# Changing a minibinder against a guanylate kinase-like protein

The target is a guanylate kinase-like domain-containing protein from Eubacteriales.

Target sequence: MLKNLYLICGKSGSGKTWIVDKLHNEYNYKVLKSYTTRPKRHPSDNDHIYVSLSNYYIDKENDGIAADTYFNKNFYWSRHAQLLESELYVIDKKGIETLVSSENIDRKFVVIYIKCSEEKRIEHMRMRGDKQKDIYERLSNDEKEFVGIEHFADFIVNGNYDEKWQTVKNIIDKCEKVS

Starting binder: MDELKKIGKKVLDEYLEKEGYKLSEIIEFNPVENFDFIYVSFFAEKDGKLYMGKMKVDKEGNYEVKIYEV

The two are predicted to dock like this:
């Protein structure tokens, strides 16, 4: 188990999920799988833990939610217990702000922002089949969501995908060798 | 761009020397806002301890730095 929980953020199409998947597959890092009320899109959809709306409110009433967001009529959230069991967590800036301001989490965080040009992000979203209208909505939301992220993050990671994931791996290795 | 990176590297080296750190590694140079300033992310060592840091540097060499023991 790593000492830190690495909070990985980036705008839509930045490649943040690809980087985290690569690190999981190559090094067996434990990736936090968030809960969602969104139904599975297909049988092999395993990006989340798919549960009912009543599960969300139970977790909320039990003060068990670490961070949550509401997107496209669905809730996405993490539980406090998951923060203690995970090593990588793909999360937005608002969620990070919630976590780092919390006094009751016995885990250190390292915030890594995956930077990617707008042109490249649009290309990636088109390649995965996103509709043009949805791409524009994501671009607009991301500009508001990520205001100040470069000042806020501990590390800003740029470059092509091979450079980005290797840089993230190097950051983790450096931070974890301190013992 | 290359000039701003040079300024960032120079200011970082001067800061680290003044404060008693030894540069371990520069992780990234990240120019922002029409290249008005640059972020430099790094690791540095002092008294056998490792620190992670990020410095914001403008074209005139003014800077802000955050540095934390890892």
């Amino acid at each position: 188990m790593l000492k830190n929980l690495y909070l990985i953020c980036g705008k839509s199409g930045s490649g943040k999920t690809w980087i985290v998947d690569k690190l999981h597959n190559e090094y067996n890092y434990k990736v936090l799988k968030s809960y969602t009320t969104r139904p599975k899109r297909h049988p092999s959809d395993n990006d989340h833990i798919y549960v009912s709306l009543s599960n969300y409110y139970i977790d909320k009433e039990n003060d068990g939610i670490a961070a949550d967001t509401y997107f496209n009529k669905n809730f996405y959230w993490s539980r406090h217990a998951q923060l203690l069991e995970s090593e990588l967590y793909v999360i937005d800036k608002k969620g990070i702000e919630t976590l780092v301001s919390s006094e009751n989490i016995d885990r250190k965080f390292v915030v890594i922002y995956i930077k990617c040009s707008e042109e490249k992000r649009i290309e990636h979203m088109r390649m995965r089949g996103d509709k043009q209208k949805d791409i524009y909505e994501r671009l607009s939301n991301d500009e508001k969501e990520f205001v100040g992220i470069e000042h806020f993050a501990d590390f800003i990671v740029n470059g092509n995908y091979d450079e980005k994931w290797q840089t993230v791996k190097n950051i983790i290795d450096k931070c974890e060798k301190v013992s | 761009m290359d000039e701003l990176k040079k300024i960032g590297k120079k200011v970082l080296d001067e800061y680290l020397e003044k404060e008693g750190y030894k540069l371990s590694e520069i992780i990234e140079f990240n120019p922002v806002e029409n290249f008005d300033f640059i972020y430099v992310s790094f690791f540095a060592e002092k008294d056998g301890k490792l620190y992670m840091g990020k410095m914001k540097v403008d074209k005139e060499g003014n800077y802000e730095v955050k540095i934390y023991e890892v």

Every structure and outcome here is a computed prediction rather than a laboratory measurement.

## Trial 1: E28H

Glu28, on the binder's first strand, rests against target Val157. Carrying E28H, the modelled complex appears far less stable than with the starting design, which is retained. His28 instead touches target Asn158 and hydrogen-bonds to it. These contacts do not explain so large a drop, though losing the negative charge or introducing a rigid ring may matter.

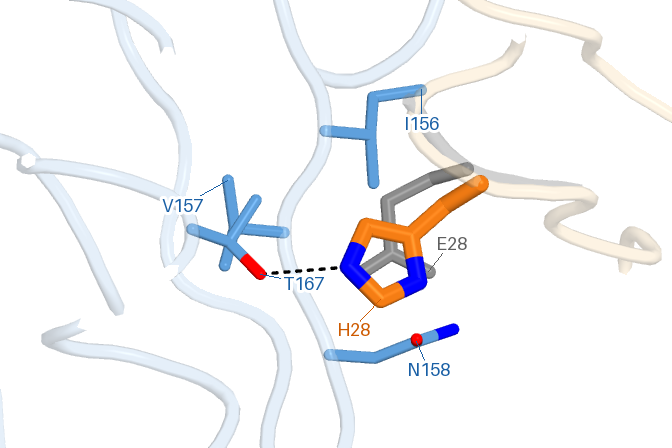
E28H, with the old side chain in gray, the new one in orange, and target Ile156, Val157, Asn158 and Thr167 in blue. Here and below, any dashes link polar atoms that lie close in one sampled model; a bond that most other predictions lack is treated as absent in the text.

## Trial 2: F43Y

Phe43, on the binder's second strand, sits among target Phe155, Ile171, Lys174 and Cys175. Per the model, F43Y probably lowers affinity sharply, so it is dropped. The variant cannot be placed reliably on the target, leaving its contacts unknown. Plausibly, this mostly nonpolar patch cannot accommodate the added hydroxyl.

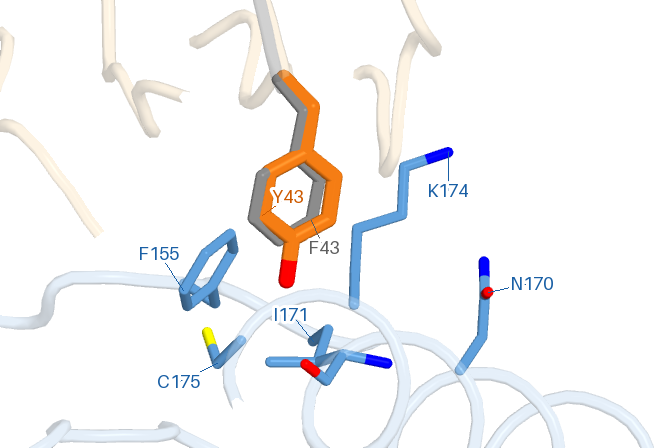
F43Y laid onto the earlier design's pose, beside target Phe155, Ile171, Lys174 and Cys175.

## Trial 3: E28D/V32S

Binder Glu28 touches target Val157, while Val32, in a binder loop, only grazes target Glu150. After E28D/V32S, predicted affinity is about level with the starting design, and the pair is not adopted. The shorter Asp28 hydrogen-bonds to the backbone of target Asn158, and Ser32 makes no lasting contact.

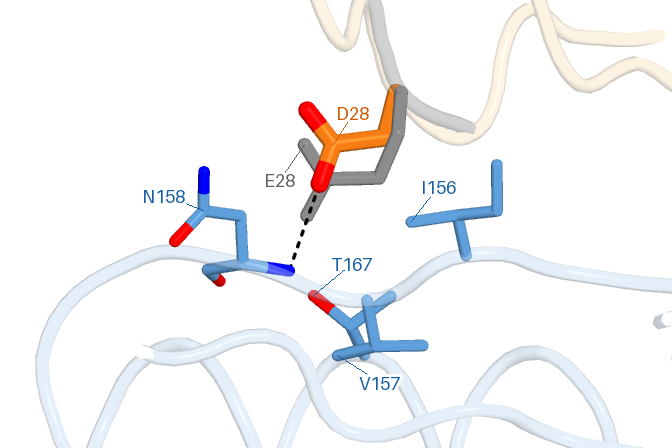
E28D near target Val157, Asn158 and Thr167.

## Trial 4: V32S

V32S alone replaces the loop valine that brushes target Glu150. The change is predicted to enhance affinity, giving a new best design so far. Ser32 has no steady target partner, so contacts do not explain the gain; a small polar residue may simply suit the loop. By comparison, E28D seems to have offset this benefit in trial 3.

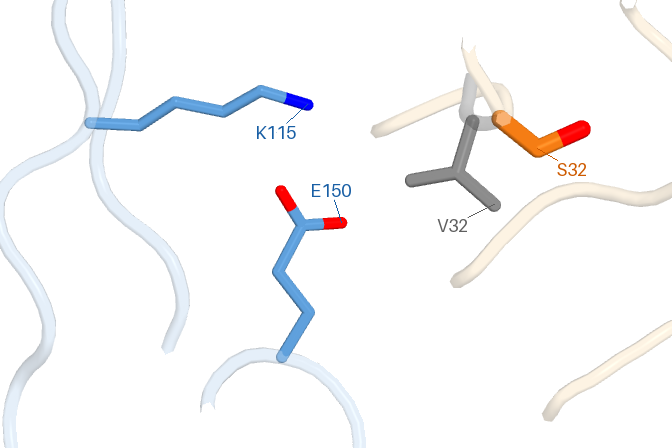
V32S near target Lys115 and Glu150.

## Trial 5: I27Q

Ile27, on the binder's first strand, lies against target Phe155 and Ile171. The I27Q variant has lower computed affinity than the best design so far and is set aside. Gln27 keeps both contacts and adds a hydrogen bond to the backbone of target Ile156. However, binder Glu28, Asn30 and Phe43 lose their respective contacts with target Val157, Asn158 and Ile171. The new bond apparently cannot repay the disturbance around it.

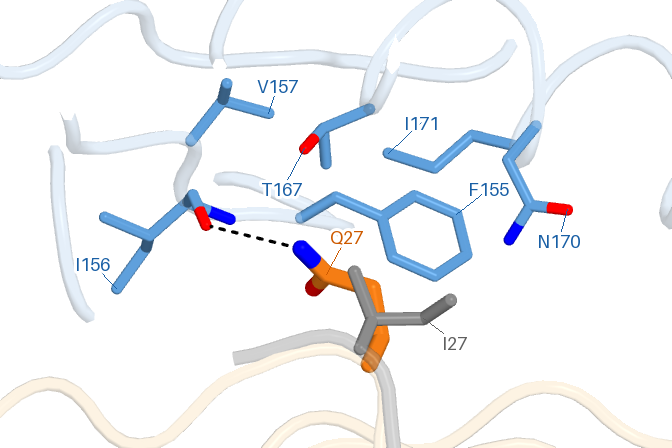
I27Q near target Phe155, Ile156 and Ile171.

## Trial 6: N30A/Y68R

Binder Asn30 hydrogen-bonds to target Asn158 and the Ile156 backbone, while Tyr68, on the binder's fourth strand, scarcely reaches target Asp154. The N30A/Y68R variant is predicted to associate more readily than the best design so far, and both changes are kept.

Ala30 rests on target Asn158. Arg68 forms a salt bridge with target Asp154 and a hydrogen bond to the Phe109 backbone, and binder Glu33 now reaches target Ser117 and Glu118, although some other contacts lapse. The new charge pair is an attractive explanation, but neither change is tested alone.

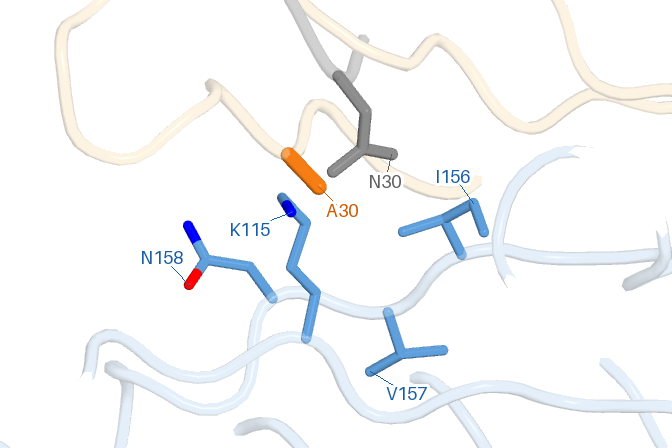
N30A near target Lys115, Ile156 and Asn158.

## Trial 7: E28D/K54A

Binder Glu28 now contacts target Val157, Asn158 and Thr167. Lys54, on the binder's third strand, touches target Ile156 and hydrogen-bonds to the backbone of Glu150, His151 and Ala153. Carrying E28D/K54A, the modelled complex appears more stable than with the best design so far, so both changes go forward.

Asp28 retains the contact with target Thr167 and a bond to the Asn158 backbone, and Ala54 still touches target Ile156. The backbone of binder Phe29 gains a hydrogen bond to target Asn158. Shorter side chains may let the surfaces settle together despite the lost lysine bonds, but the credit belongs to the pair.

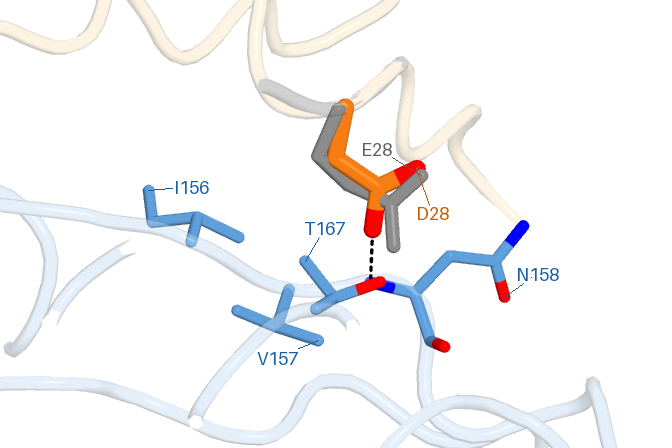
E28D beside target Ile156, Val157, Asn158 and Thr167.

## Trial 8: F43M

F43M replaces the binder ring that meets target Phe155, Ile171, Lys174 and Cys175. Per the model, affinity is probably about unchanged, and Phe43 stays. Met43 reaches only target Phe155 and Lys174. Binder Ile27 regains target Phe155, while binder Ser24 and Leu50 lose target Lys174. A flexible nonpolar chain seems an adequate substitute here.

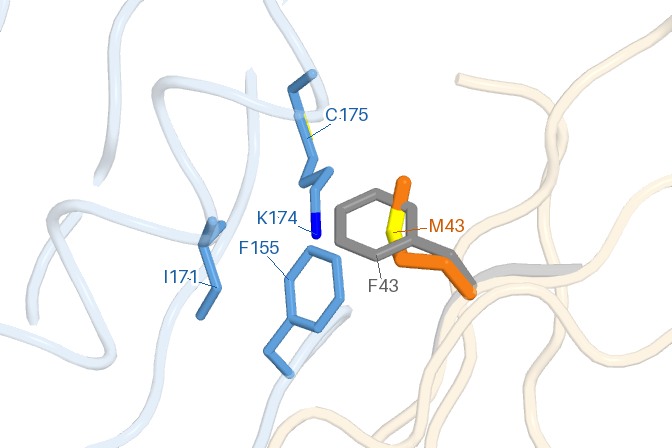
F43M among target Phe155, Ile171, Lys174 and Cys175.

## Trial 9: V70I

Val70, at the binder's C-terminus, leans on target Cys175 and Val178. After V70I, affinity is expected to roughly match the best design so far, so Val70 remains. Ile70 touches the same residues, suggesting that its extra carbon finds little more to bury.

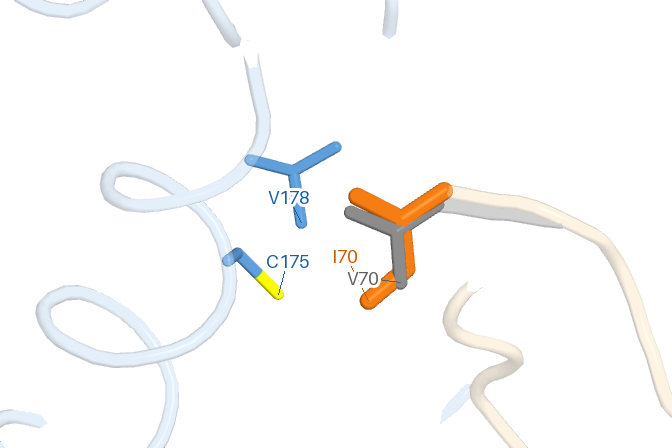
V70I beside target Cys175 and Val178.

## Trial 10: D28W

Binder Asp28 touches target Thr167 and bonds to the Asn158 backbone. D28W is predicted to reduce affinity and is discarded. Trp28 spreads across target Val157, Asn158, Glu163 and Thr167 and hydrogen-bonds to Asn158, but binder Phe29 loses its backbone bond to that residue. As with histidine, a ring seems to suit this position less than an acid, even when it covers more surface.

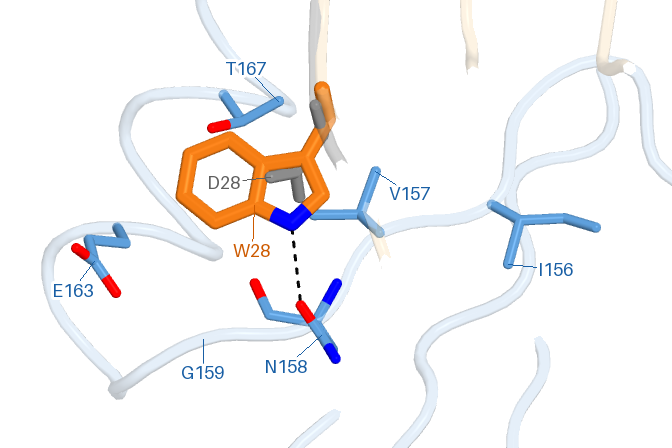
D28W near target Val157, Asn158, Glu163 and Thr167.

## Trial 11: Y39H

Tyr39, on the binder's second strand, lies against target Lys115, Glu150 and Ile156. The Y39H variant about matches the best design so far in computed affinity and is not adopted. His39 still touches target Glu150 and Ile156, and both it and the binder's Ala30 backbone hydrogen-bond to target Lys115. These bonds may compensate for the smaller ring.

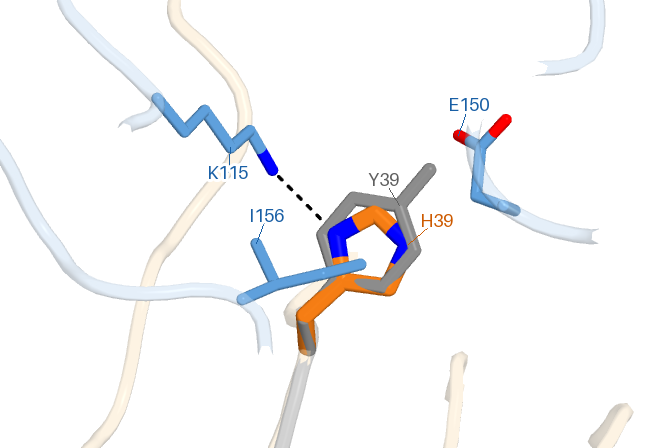
Y39H beside target Lys115, Glu150 and Ile156.

## Trial 12: M52W

Met52, on the binder's third strand, nestles against target Val110, Asp154 and Phe155. The M52W variant is predicted to associate far less readily than the best design so far, so Met52 stays. Trp52 keeps those partners and adds target Lys108 and Cys175. Meanwhile, binder Lys66 trades its packing against target His151, Phe152 and Ala153 for a bond to the His151 backbone. The bulky ring may prevent the neighboring strand from seating well.

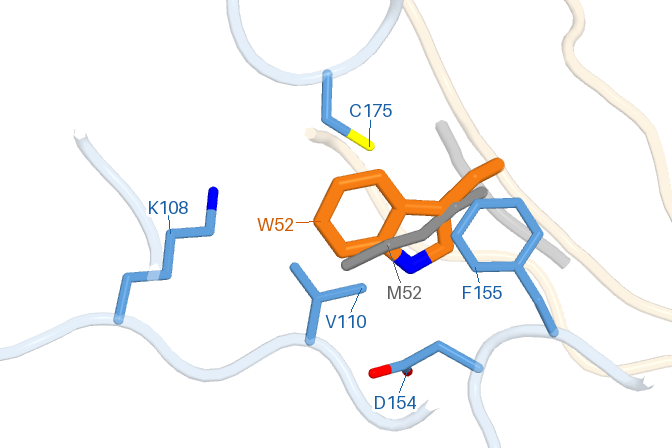
M52W near target Lys108, Val110, Asp154, Phe155 and Cys175.

## Trial 13: M52W/A54V

Binder Met52 meets target Val110, Asp154 and Phe155, and nearby binder Ala54 touches target Ile156. Carrying M52W/A54V, the modelled complex appears less stable than with the best design so far, and neither change is kept. Trp52 hydrogen-bonds to target Asp154, and Val54 touches target Phe155 and Ile156, but binder Ser41 and Phe43 lose hold of target Phe155 and Ile171, respectively. Compared with trial 12, valine seems to soften the tryptophan penalty without removing it.

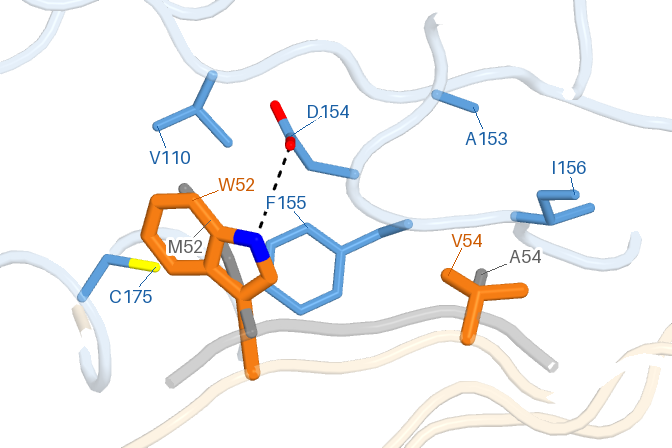
M52W/A54V near target Val110, Asp154, Phe155 and Ile156.

## Trial 14: E25N

Glu25, on the binder's first strand, hydrogen-bonds to target Asn170 and forms a salt bridge with target Lys174. Per the model, E25N probably makes little difference to affinity, and Glu25 remains. Asn25 hydrogen-bonds to target Lys174, and binder Asp28 gains packing against target Asn158. The salt bridge therefore appears replaceable by a neutral polar contact.

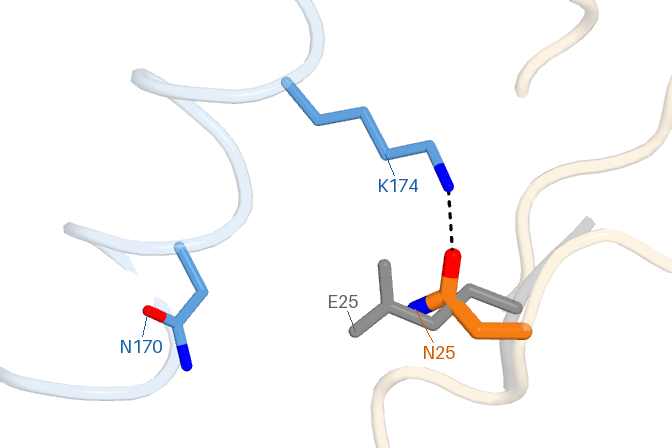
E25N beside target Asn170 and Lys174.

## Trial 15: F43I/M52Q

Binder Phe43 and Met52 share target Phe155. The former also touches target Ile171, Lys174 and Cys175, and the latter target Val110 and Asp154. After F43I/M52Q, the binder is expected to lose affinity relative to the best design so far, and the pair is rejected. Ile43 keeps only target Phe155 and Lys174, while Gln52 touches target Phe155 and bonds to Asp154 but loses Val110. Thinner nonpolar coverage is a likely cause, though neither change can be blamed alone.

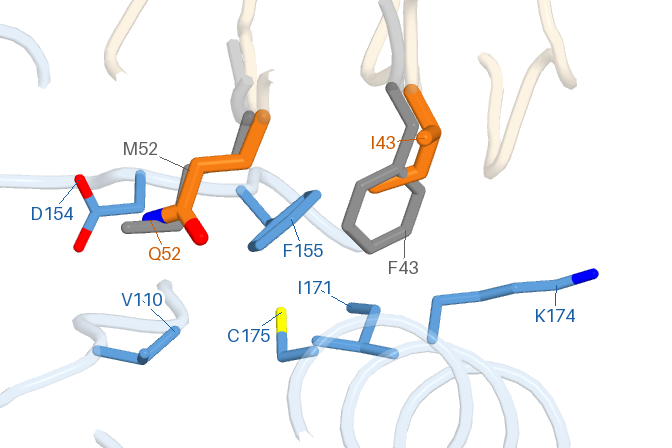
F43I/M52Q near target Val110, Asp154, Phe155, Ile171 and Lys174.

## What this target wants from a binder

The best design overall comes from trial 7 and carries E28D/N30A/V32S/K54A/Y68R. It is predicted to bind far better than the starting design, with a confidently modelled interface.

Final binder: MDELKKIGKKVLDEYLEKEGYKLSEIIDFAPSENFDFIYVSFFAEKDGKLYMGAMKVDKEGNYEVKIREV

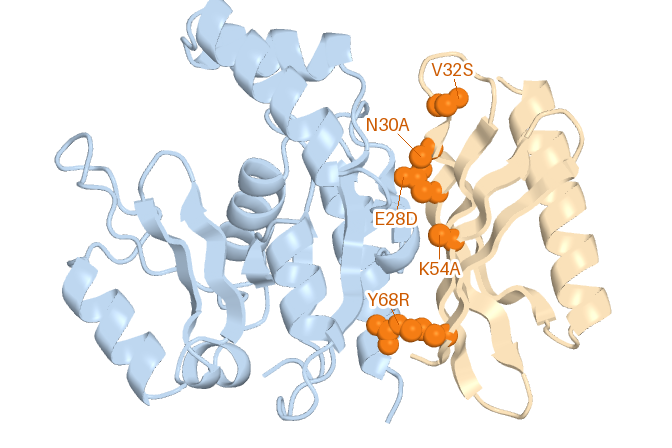
The final complex, with the target in pale blue, the binder in pale orange and the changed side chains as orange spheres.

The predictions favor a nonpolar center, with binder Ile27, Phe43 and Met52 covering target Val110, Phe155, Ile171 and Cys175, and binder Leu50 and Val70 extending the patch to target Val178. Methionine is tolerated at binder position 43, as is isoleucine at 70.

Around that center, they favor a binder with serine at 32, alanine at 30 together with an arginine at 68 facing target Asp154, and aspartate at 28 together with alanine at 54. Binder position 25 accepts glutamate or asparagine, and 39 accepts tyrosine or histidine.

They disfavor histidine or tryptophan at binder position 28, tryptophan at 52, and added polarity in the center, such as Gln27 or Tyr43. Extra contacts are a poor guide on their own, since several substitutions gain them while neighboring residues lose theirs and predicted affinity falls.